A phenylalanine sits beside a proline on a loop of UPF0102 protein E7355_03650, from a Clostridiales bacterium. That loop and a nearby helix formed the site for a 68-residue minibinder. All structures and outcomes here were computed, with the effect of each change inferred from prediction and never measured.

Target sequence: MSNSPQDVYKKVLGKKGEKAVEKHLKKAGMKILYRNFQTPFGEADLIAEDNDEVVFIEVKTRTTENFGSGAEAVGKTKQQRYYKIAQYYGLQTGVEVNARFDVAEVSADLQINYYKNAF

Starting binder: SREKIVERRAEIAYKYARGNKEAEEEARRLVELSMEAVRRGDDEKFVEFFGRLIDHTALIRAEARAAQ

Predicted starting complex, target first:
């Protein structure tokens, strides 16, 4: 674990990015259900409701140079983690989950590229 | 509690494995291993065995949905 200035900067930018994504979701009519939802398989950054879908959102902070490159950067291992997180969510809450997995790409200036059904 | 979560997944696993003795035995084995991991507080084994239980039943469940 490191407490370098770059690590603190990334942590602060990540929190601001997540807040910016929350505003984006609310403007799209989605309801935020959970933030930083913990499971034995990992953490889901944001969970929201969009009509009858429970949406698991991966928040990715990118530099301007990488911004807009797309959602294919979410690797297969992380995708499998999110699938297990979704299953655990349904078991823990007792609801049948119609799951959707989105990616919110956040620039350093807090602009959002949002990818619905990214995986 | 993790015990209840394993119980809930076990019900799903047994439902979709019904009529397939190999699938039933594997589900029962993974449920038992998952429950032991819960009782011991062994997070690594819980993730391993419960993760496998999820994978085991997710394929069967997806096939059932596709058949509808």
């Amino acid at each position: 674990m490191s407490n370098s200035p770059q690590d603190v900067y990334k942590k602060v930018l990540g929190k601001k990015g997540e807040k910016a994504v929350e505003k984006h979701l609310k403007k799209a009519g989605m309801k935020i259900l959970y933030r930083n939802f913990q499971t034995p398989f990992g953490e889901a950054d944001l969970i929201a409701e969009d009509n009858d879908e429970v949406v698991f959102i991966e928040v990715k902070t990118r530099t301007t140079e990488n911004f807009g490159s797309g959602a294919e950067a979410v690797g297969k291992t992380k995708q499998q983690r999110y699938y297990k997180i979704a299953q655990y969510y349904g078991l823990q809450t007792g609801v049948e989950v119609n799951a959707r997995f989105d990616v919110a790409e956040v620039s350093a200036d807090l602009q959002i590229n949002y990818y619905k059904n990214a995986f | 509690s993790r015990e209840k979560i394993v119980e809930r997944r076990a019900e799903i696993a047994y439902k979709y494995a019904r009529g397939n003795k190999e699938a039933e035995e594997e589900a029962r084995r993974l449920v038992e291993l998952s429950m032991e991991a819960v009782r011991r507080g062994d997070d690594e084994k819980f993730v391993e065995f419960f993760g496998r239980l999820i994978d085991h039943t997710a394929l069967i469940r997806a096939e059932a949905r596709a058949a509808q």

The binder's first and third helices faced the target's loop residues P40 and F41 and its helical residues K84, Q87, Y88, L91 and Q92. Each variant was built on and compared with the template, the leading design at that point. Substitutions are always in the binder, and the residues they contact are the target's.

## Variant 1: I12L+A58T

In the binder, I12 grazed the target's L91, while A58 had no lasting partner. Incorporating I12→L + A58→T was predicted to boost affinity, and this became the template. L12 still only grazed L91, but T58 leaned against Y83 and hydrogen-bonded to it. Threonine's hydroxyl is the likelier source of the gain, though it was not tested alone.

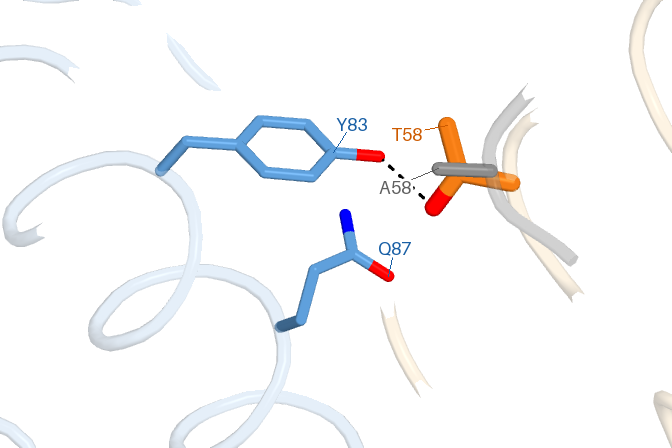
A58→T near the target's Y83 and Q87, with the old side chain gray, the new one orange and target residues blue. Each close-up shows one of several predicted models, with close polar atoms joined by dashes; a bond that most other predictions lack is treated as absent in the text.

## Variant 2: R2L+F46E

Binder residues R2 and F46 both rested against the target's P40. R2→L + F46→E sharply weakened predicted binding, and the model could not place the binder reliably. A charged glutamate is probably a poor replacement for an aromatic ring against proline, although losing R2 may also have mattered.

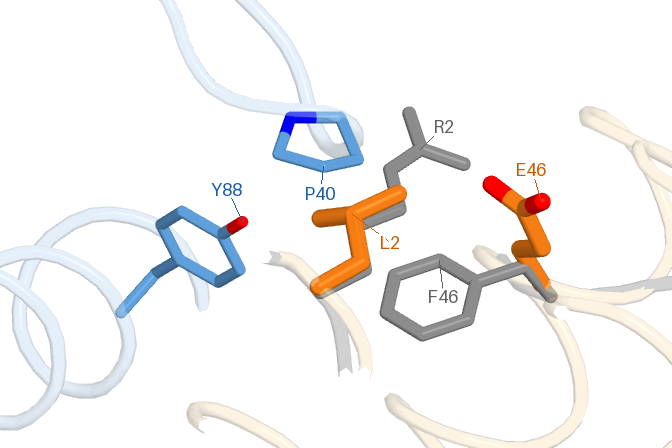
R2→L + F46→E laid onto the template's pose, with target P40 and Y88.

## Variant 3: R9Y+I54L

R9 hydrogen-bonded to the target's Q87 and lay against L91, while I54 contacted F41, K84 and Q87. R9→Y + I54→L yielded a binder expected to grip about as firmly as the template, which was retained. Y9 kept L91 but gave up the hydrogen bond, and L54 kept isoleucine's partners. The bond to Q87 thus appeared dispensable.

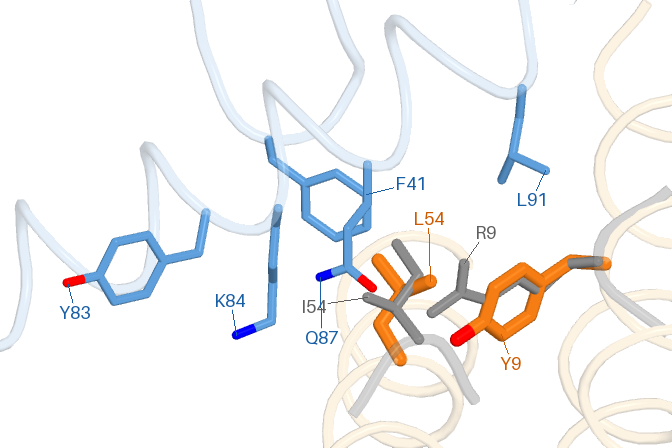
I54→L + R9→Y with target F41, Y83, K84, Q87 and L91.

## Variant 4: R9F+T57I

R9 still engaged the target's Q87 and L91, and T57 made no consistent contact. Incorporating R9→F + T57→I raised predicted affinity, and both were carried forward.

The binder shifted on the target. F9 settled against Y88, L91 and Q92, while I57 and L12 pressed on L91. I5 moved from Y88, L91 and Q92 to P40, which F50 also reached. Surrounding the target's leucine with hydrophobic side chains plausibly helped, but neither substitution can take the credit alone.

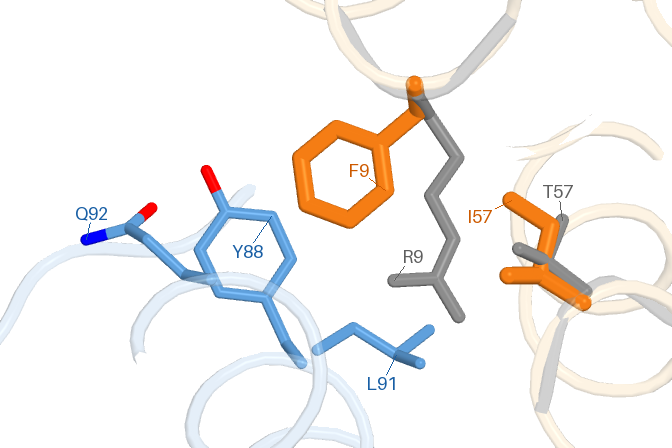
R9→F + T57→I, the old binder laid onto the new pose, with target Y88, L91 and Q92.

## Variant 5: R8A+I57V+R65Q

R8 brushed the target's Y88 and Q92, I57 lay against L91, and R65 hydrogen-bonded to the backbone of G94. R8→A + I57→V + R65→Q greatly weakened modelled binding. V57 kept its partner and I5 regained Y88, but A8 and Q65 made no lasting contact. Glutamine may have been too short to replace arginine at the G94 loop.

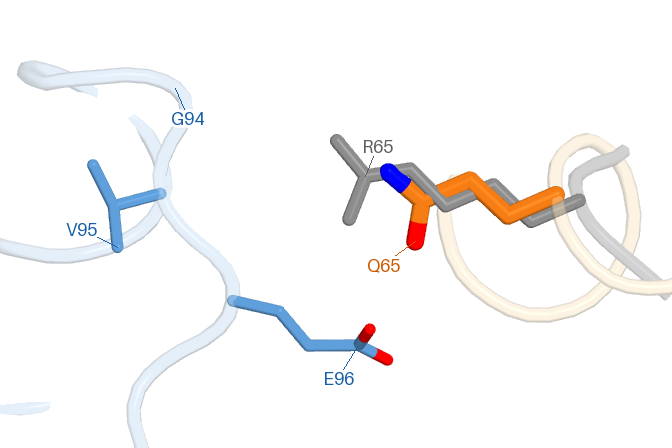
R65→Q with target G94, V95 and E96.

## Variant 6: I5W+I57F

I5 sat against the target's P40, and I57 against L91. I5→W + I57→F gave a binder predicted to grip far less firmly, with no dependable placement. Both substitutions added large rigid rings, and either might have crowded the interface.

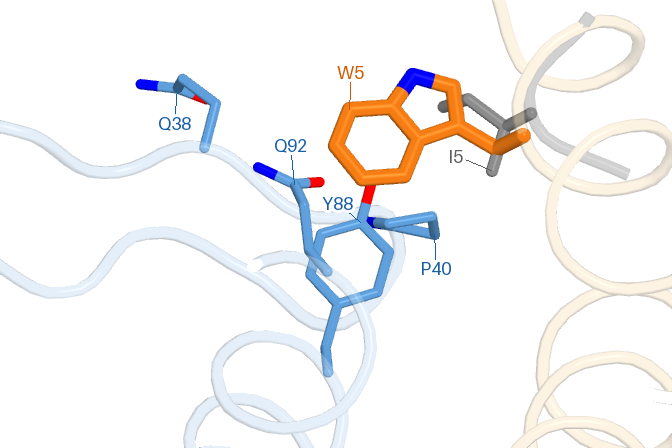
I5→W laid onto the template's pose, with target Q38, P40, Y88 and Q92.

## Variant 7: F50R+I54F+R61H

F50 nestled against the target's P40, F41 and Y88, and I54 against F41, Q87 and L91. R61 lay along L91 and hydrogen-bonded to the G90 backbone. Incorporating F50→R + I54→F + R61→H cut predicted affinity steeply.

R50 bonded to the P40 backbone but abandoned the ring contacts, and H61 kept only L91. F54 spread to K84 and Y88, and neighboring binder contacts rearranged. The new contacts apparently could not make up for the loss of F50's packing and the G90 bond.

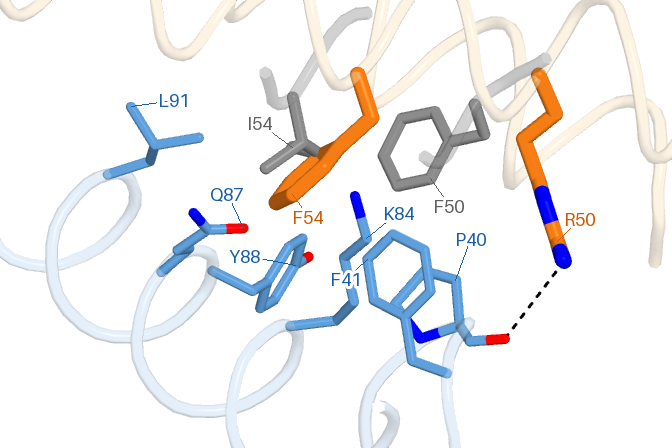
I54→F + F50→R with target P40, F41, K84, Q87, Y88 and L91.

## Variant 8: R8H+D55Y

R8 skimmed the target's Y88 and Q92, while D55 formed a salt bridge with K84 and a hydrogen bond with Q87. R8→H + D55→Y weakened predicted binding. H8 had no regular partner, Y55 merely brushed Q87, and the binder's G51 lost its backbone hydrogen bond to K84. Removing the negative charge opposite that lysine was the likely cost.

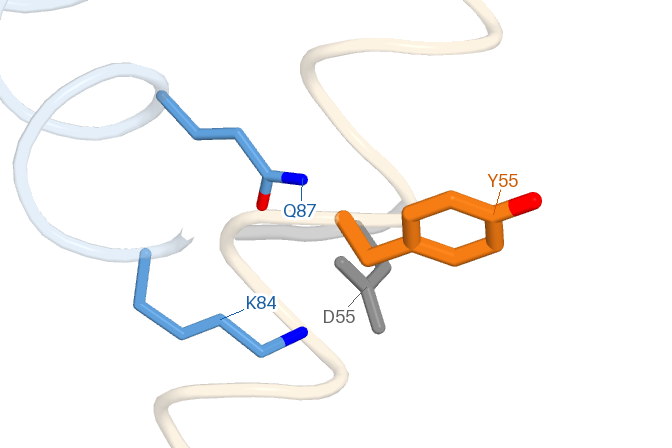
D55→Y with target K84 and Q87.

## Variant 9: E11K+L12I+V47L

E11 had no stable contact, L12 touched the target's L91, and V47 touched F41. E11→K + L12→I + V47→L produced a binder expected to grip more firmly, and it became the template. K11 remained unengaged, and the restored I12 only grazed L91. The longer L47 reached both P40 and F41, so better coverage of the loop is a reasonable, if unisolated, explanation.

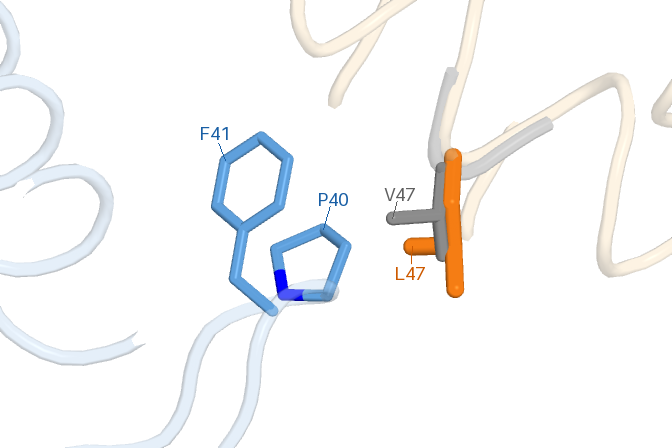
V47→L with target P40 and F41.

## Variant 10: I5A+L47M+R61K

I5 contacted the target's P40 and Y88, L47 covered P40 and F41, and R61 held G90 and L91. Incorporating I5→A + L47→M + R61→K greatly reduced computed affinity. A5 and K61 only grazed P40 and L91 respectively, and M47 kept F41 alone. The backbone bonds to G90 and G94 both vanished, suggesting that positive charge at 61 was not enough without arginine's reach and shape.

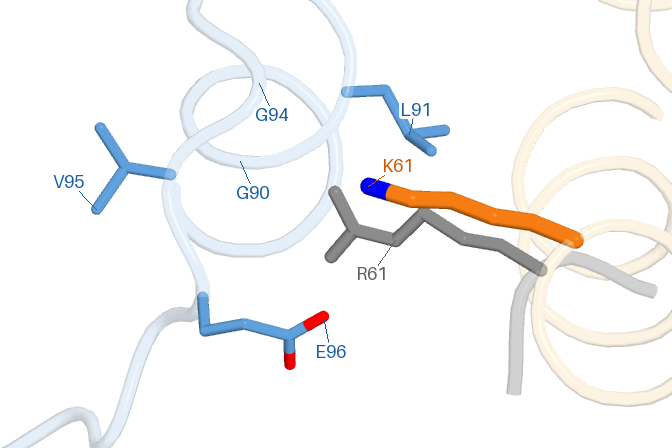
R61→K with target G90, L91, G94, V95 and E96.

## Variant 11: R52Q+I54V+L59R

R52 and L59 had no consistent partners, whereas I54 met the target's F41, Q87 and L91. R52→Q + I54→V + L59→R had little effect on predicted binding, and the template stayed. Q52 and R59 remained out of contact. V54 let go of L91, and the binder's T58 lost a hydrogen bond, which by then was to Q87. Position 54 seemed to tolerate a smaller aliphatic residue.

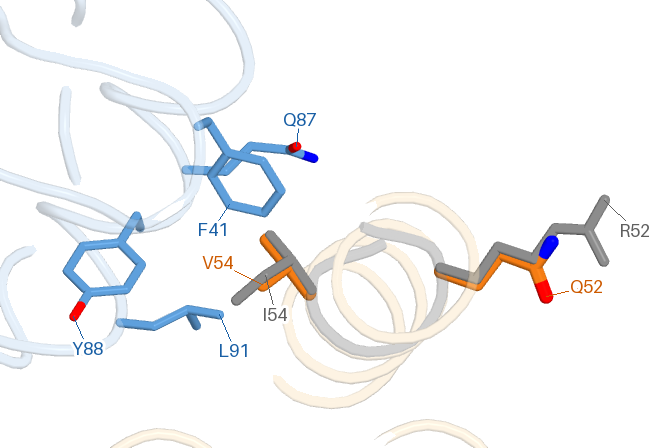
I54→V + R52→Q with target F41, Q87, Y88 and L91.

## Variant 12: F50Y+I57V

F50 fitted against the target's P40, F41 and Y88, and I57 against L91. F50→Y + I57→V yielded a binder with a far weaker predicted grip and no trustworthy pose. The changes were chemically small: a hydroxyl added and a methyl removed. The hydroxyl may have been hard to bury among the target's rings, but V57 also appeared in variant 5 and could share the blame.

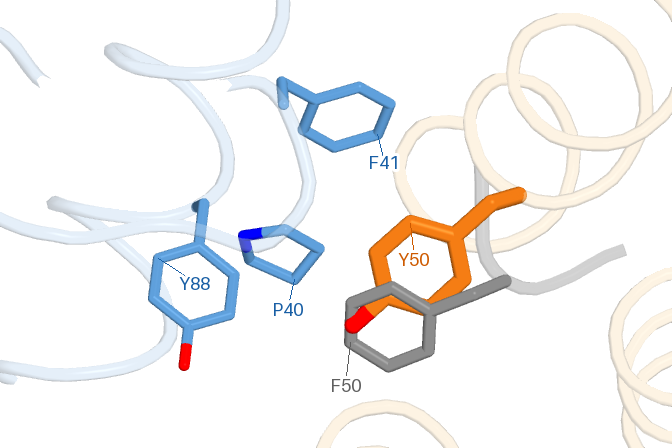
F50→Y with target P40, F41 and Y88.

## Variant 13: F9E+I54L+R61M

F9 covered the target's Y88, L91 and Q92, I54 met F41, Q87 and L91, and R61 held G90 and L91. Incorporating F9→E + I54→L + R61→M lowered predicted affinity drastically and left the binder's position uncertain. L54 had been tolerated in variant 3. Suspicion therefore falls on glutamate facing a largely hydrophobic patch, and on methionine's inability to donate arginine's hydrogen bond.

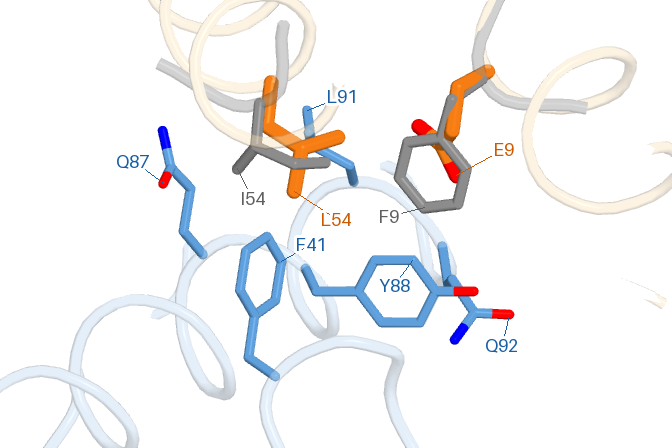
I54→L + F9→E with target F41, Q87, Y88, L91 and Q92.

## Variant 14: I5G+R8F+I57M

I5 rested on the target's P40 and Y88, R8 brushed Y88 and Q92, and I57 touched L91. I5→G + R8→F + I57→M severely weakened modelled binding, and no reliable pose emerged. Glycine removes side-chain packing and tends to destabilize helices, making it a plausible culprit alongside the other changes.

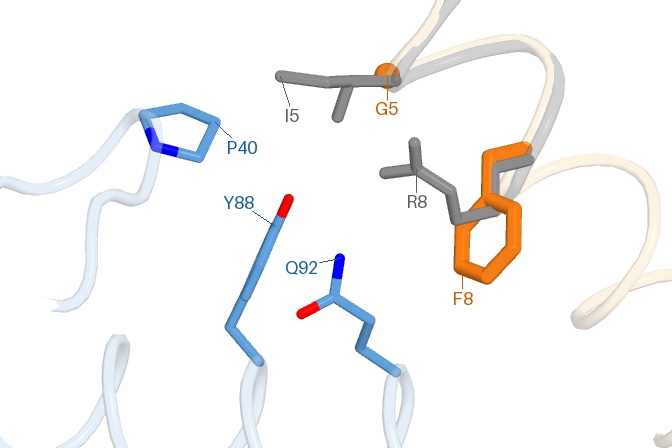
I5→G + R8→F with target P40, Y88 and Q92.

## Variant 15: I12V+R65N

I12 grazed the target's L91, and R65 bonded to the G94 backbone. I12→V + R65→N gave a binder expected to grip less firmly. V12 grazed L91 just as before, while N65 lost touch with the target. That points to the missing backbone bond as the probable cause.

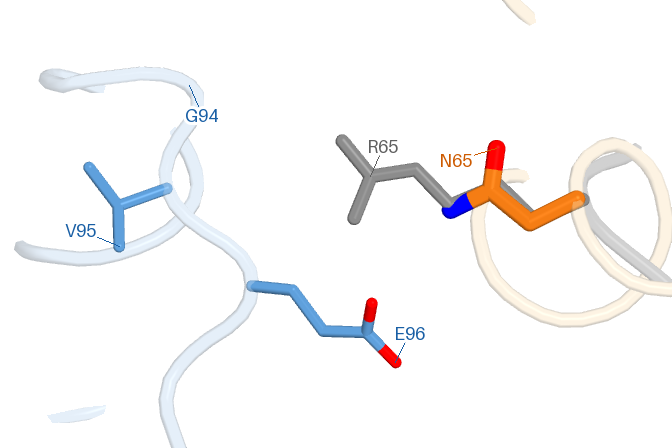
R65→N with target G94, V95 and E96.

## Variant 16: G51M+D55L+R61T

G51's backbone bonded to the target's K84, D55 engaged K84 and Q87, and R61 held G90 and L91. Incorporating G51→M + D55→L + R61→T brought a large drop in predicted affinity. M51 lay against F41 and K84, but L55 only skimmed Q87, T61 disengaged, and R65 lost G94. Added hydrophobic contact seemed a poor trade for the salt bridge and hydrogen bonds.

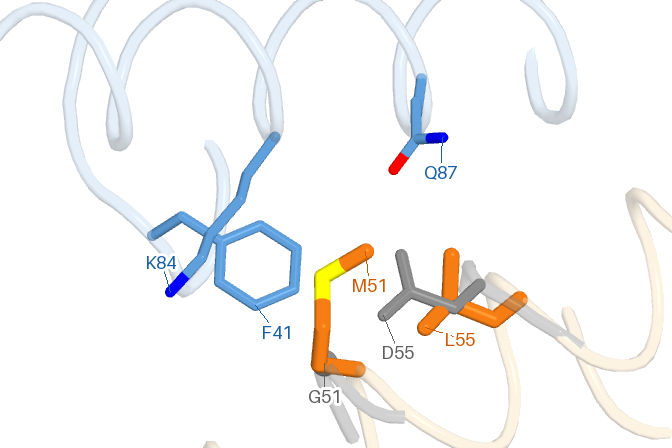
G51→M + D55→L with target F41, K84 and Q87.

## Variant 17: F50L+R61I+R65L

F50 touched the target's P40, F41 and Y88, while R61 and R65 bonded to the backbone at G90 and G94. F50→L + R61→I + R65→L weakened predicted binding by a wide margin. L50 no longer reached Y88, I61 just brushed L91, L65 had no partner, and G51 lost K84. Aliphatic side chains cannot hydrogen-bond, which probably compounded the thinner packing at 50.

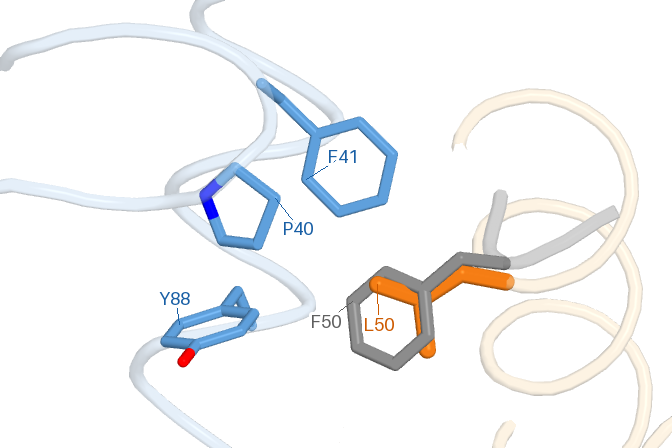
F50→L with target P40, F41 and Y88.

## Variant 18: I5T+I54V+T58L

I5 contacted the target's P40 and Y88, I54 met F41, Q87 and L91, and T58 hydrogen-bonded to Q87. I5→T + I54→V + T58→L yielded a binder with a looser predicted grip. T5 kept only Y88, and V54 only F41. L58 settled against Q87 and L91, but D55, R61 and R65 all lost hydrogen bonds. Since variant 11 tolerated V54, the smaller T5 or bulkier L58 was more likely responsible.

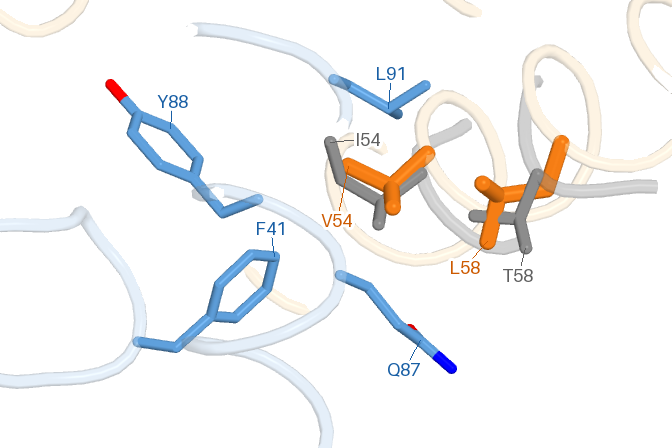
I54→V + T58→L with target F41, Q87, Y88 and L91.

## Variant 19: F9L+R65K

F9 lay across the target's Y88, L91 and Q92, and R65 bonded to G94. Incorporating F9→L + R65→K reduced predicted affinity substantially. L9 kept only L91, and K65 found no lasting partner. The binder shifted: I5 and F50 left P40 for L91, R8 bonded to the L91 backbone, and G51 lost K84. The ring at 9 and the arginine at 65 may both have helped hold the template's pose.

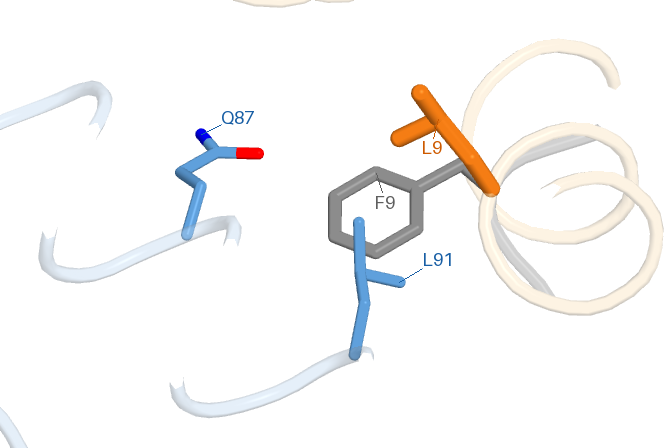
F9→L, the old binder laid onto the new pose, with target Q87 and L91.

## The final design

Variant 9 was the best overall, with a confidently modelled interface and far stronger predicted binding than the starting design. It carried R9→F + E11→K + V47→L + T57→I + A58→T.

Final binder: SREKIVERFAKIAYKYARGNKEAEEEARRLVELSMEAVRRGDDEKFLEFFGRLIDHITLIRAEARAAQ

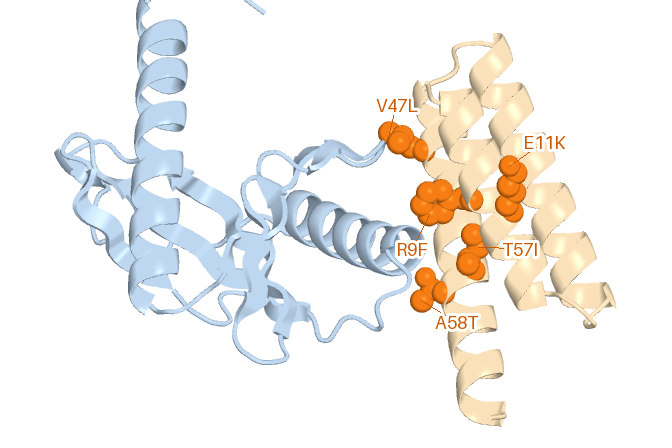
The final complex, with the target pale blue, the binder pale orange and side chains that differ from the start as orange spheres.

## What this target wants

The predictions favored hydrophobic coverage of the target's P40, F41, Y88 and L91. In the binder, that meant phenylalanines at 9, 46 and 50, leucine at 47, and isoleucines at 5 and 57. Position 54 was more forgiving, accepting leucine or valine in place of isoleucine.

Around that patch, they favored specific polar partners: D55 and the backbone of G51 for the target's K84, D55 and T58 for Q87, and arginines at 61 and 65 for the backbone at G90 and G94. Even lysine did not preserve those arginine bonds.

Because substitutions always came in groups, the warnings are inferences too. The predictions argued against charged residues in place of the phenylalanines, much smaller or larger side chains at 5, and tyrosine at 50 or valine at 57. They also disfavored trading the polar contacts at 55, 61 and 65 for hydrophobic ones.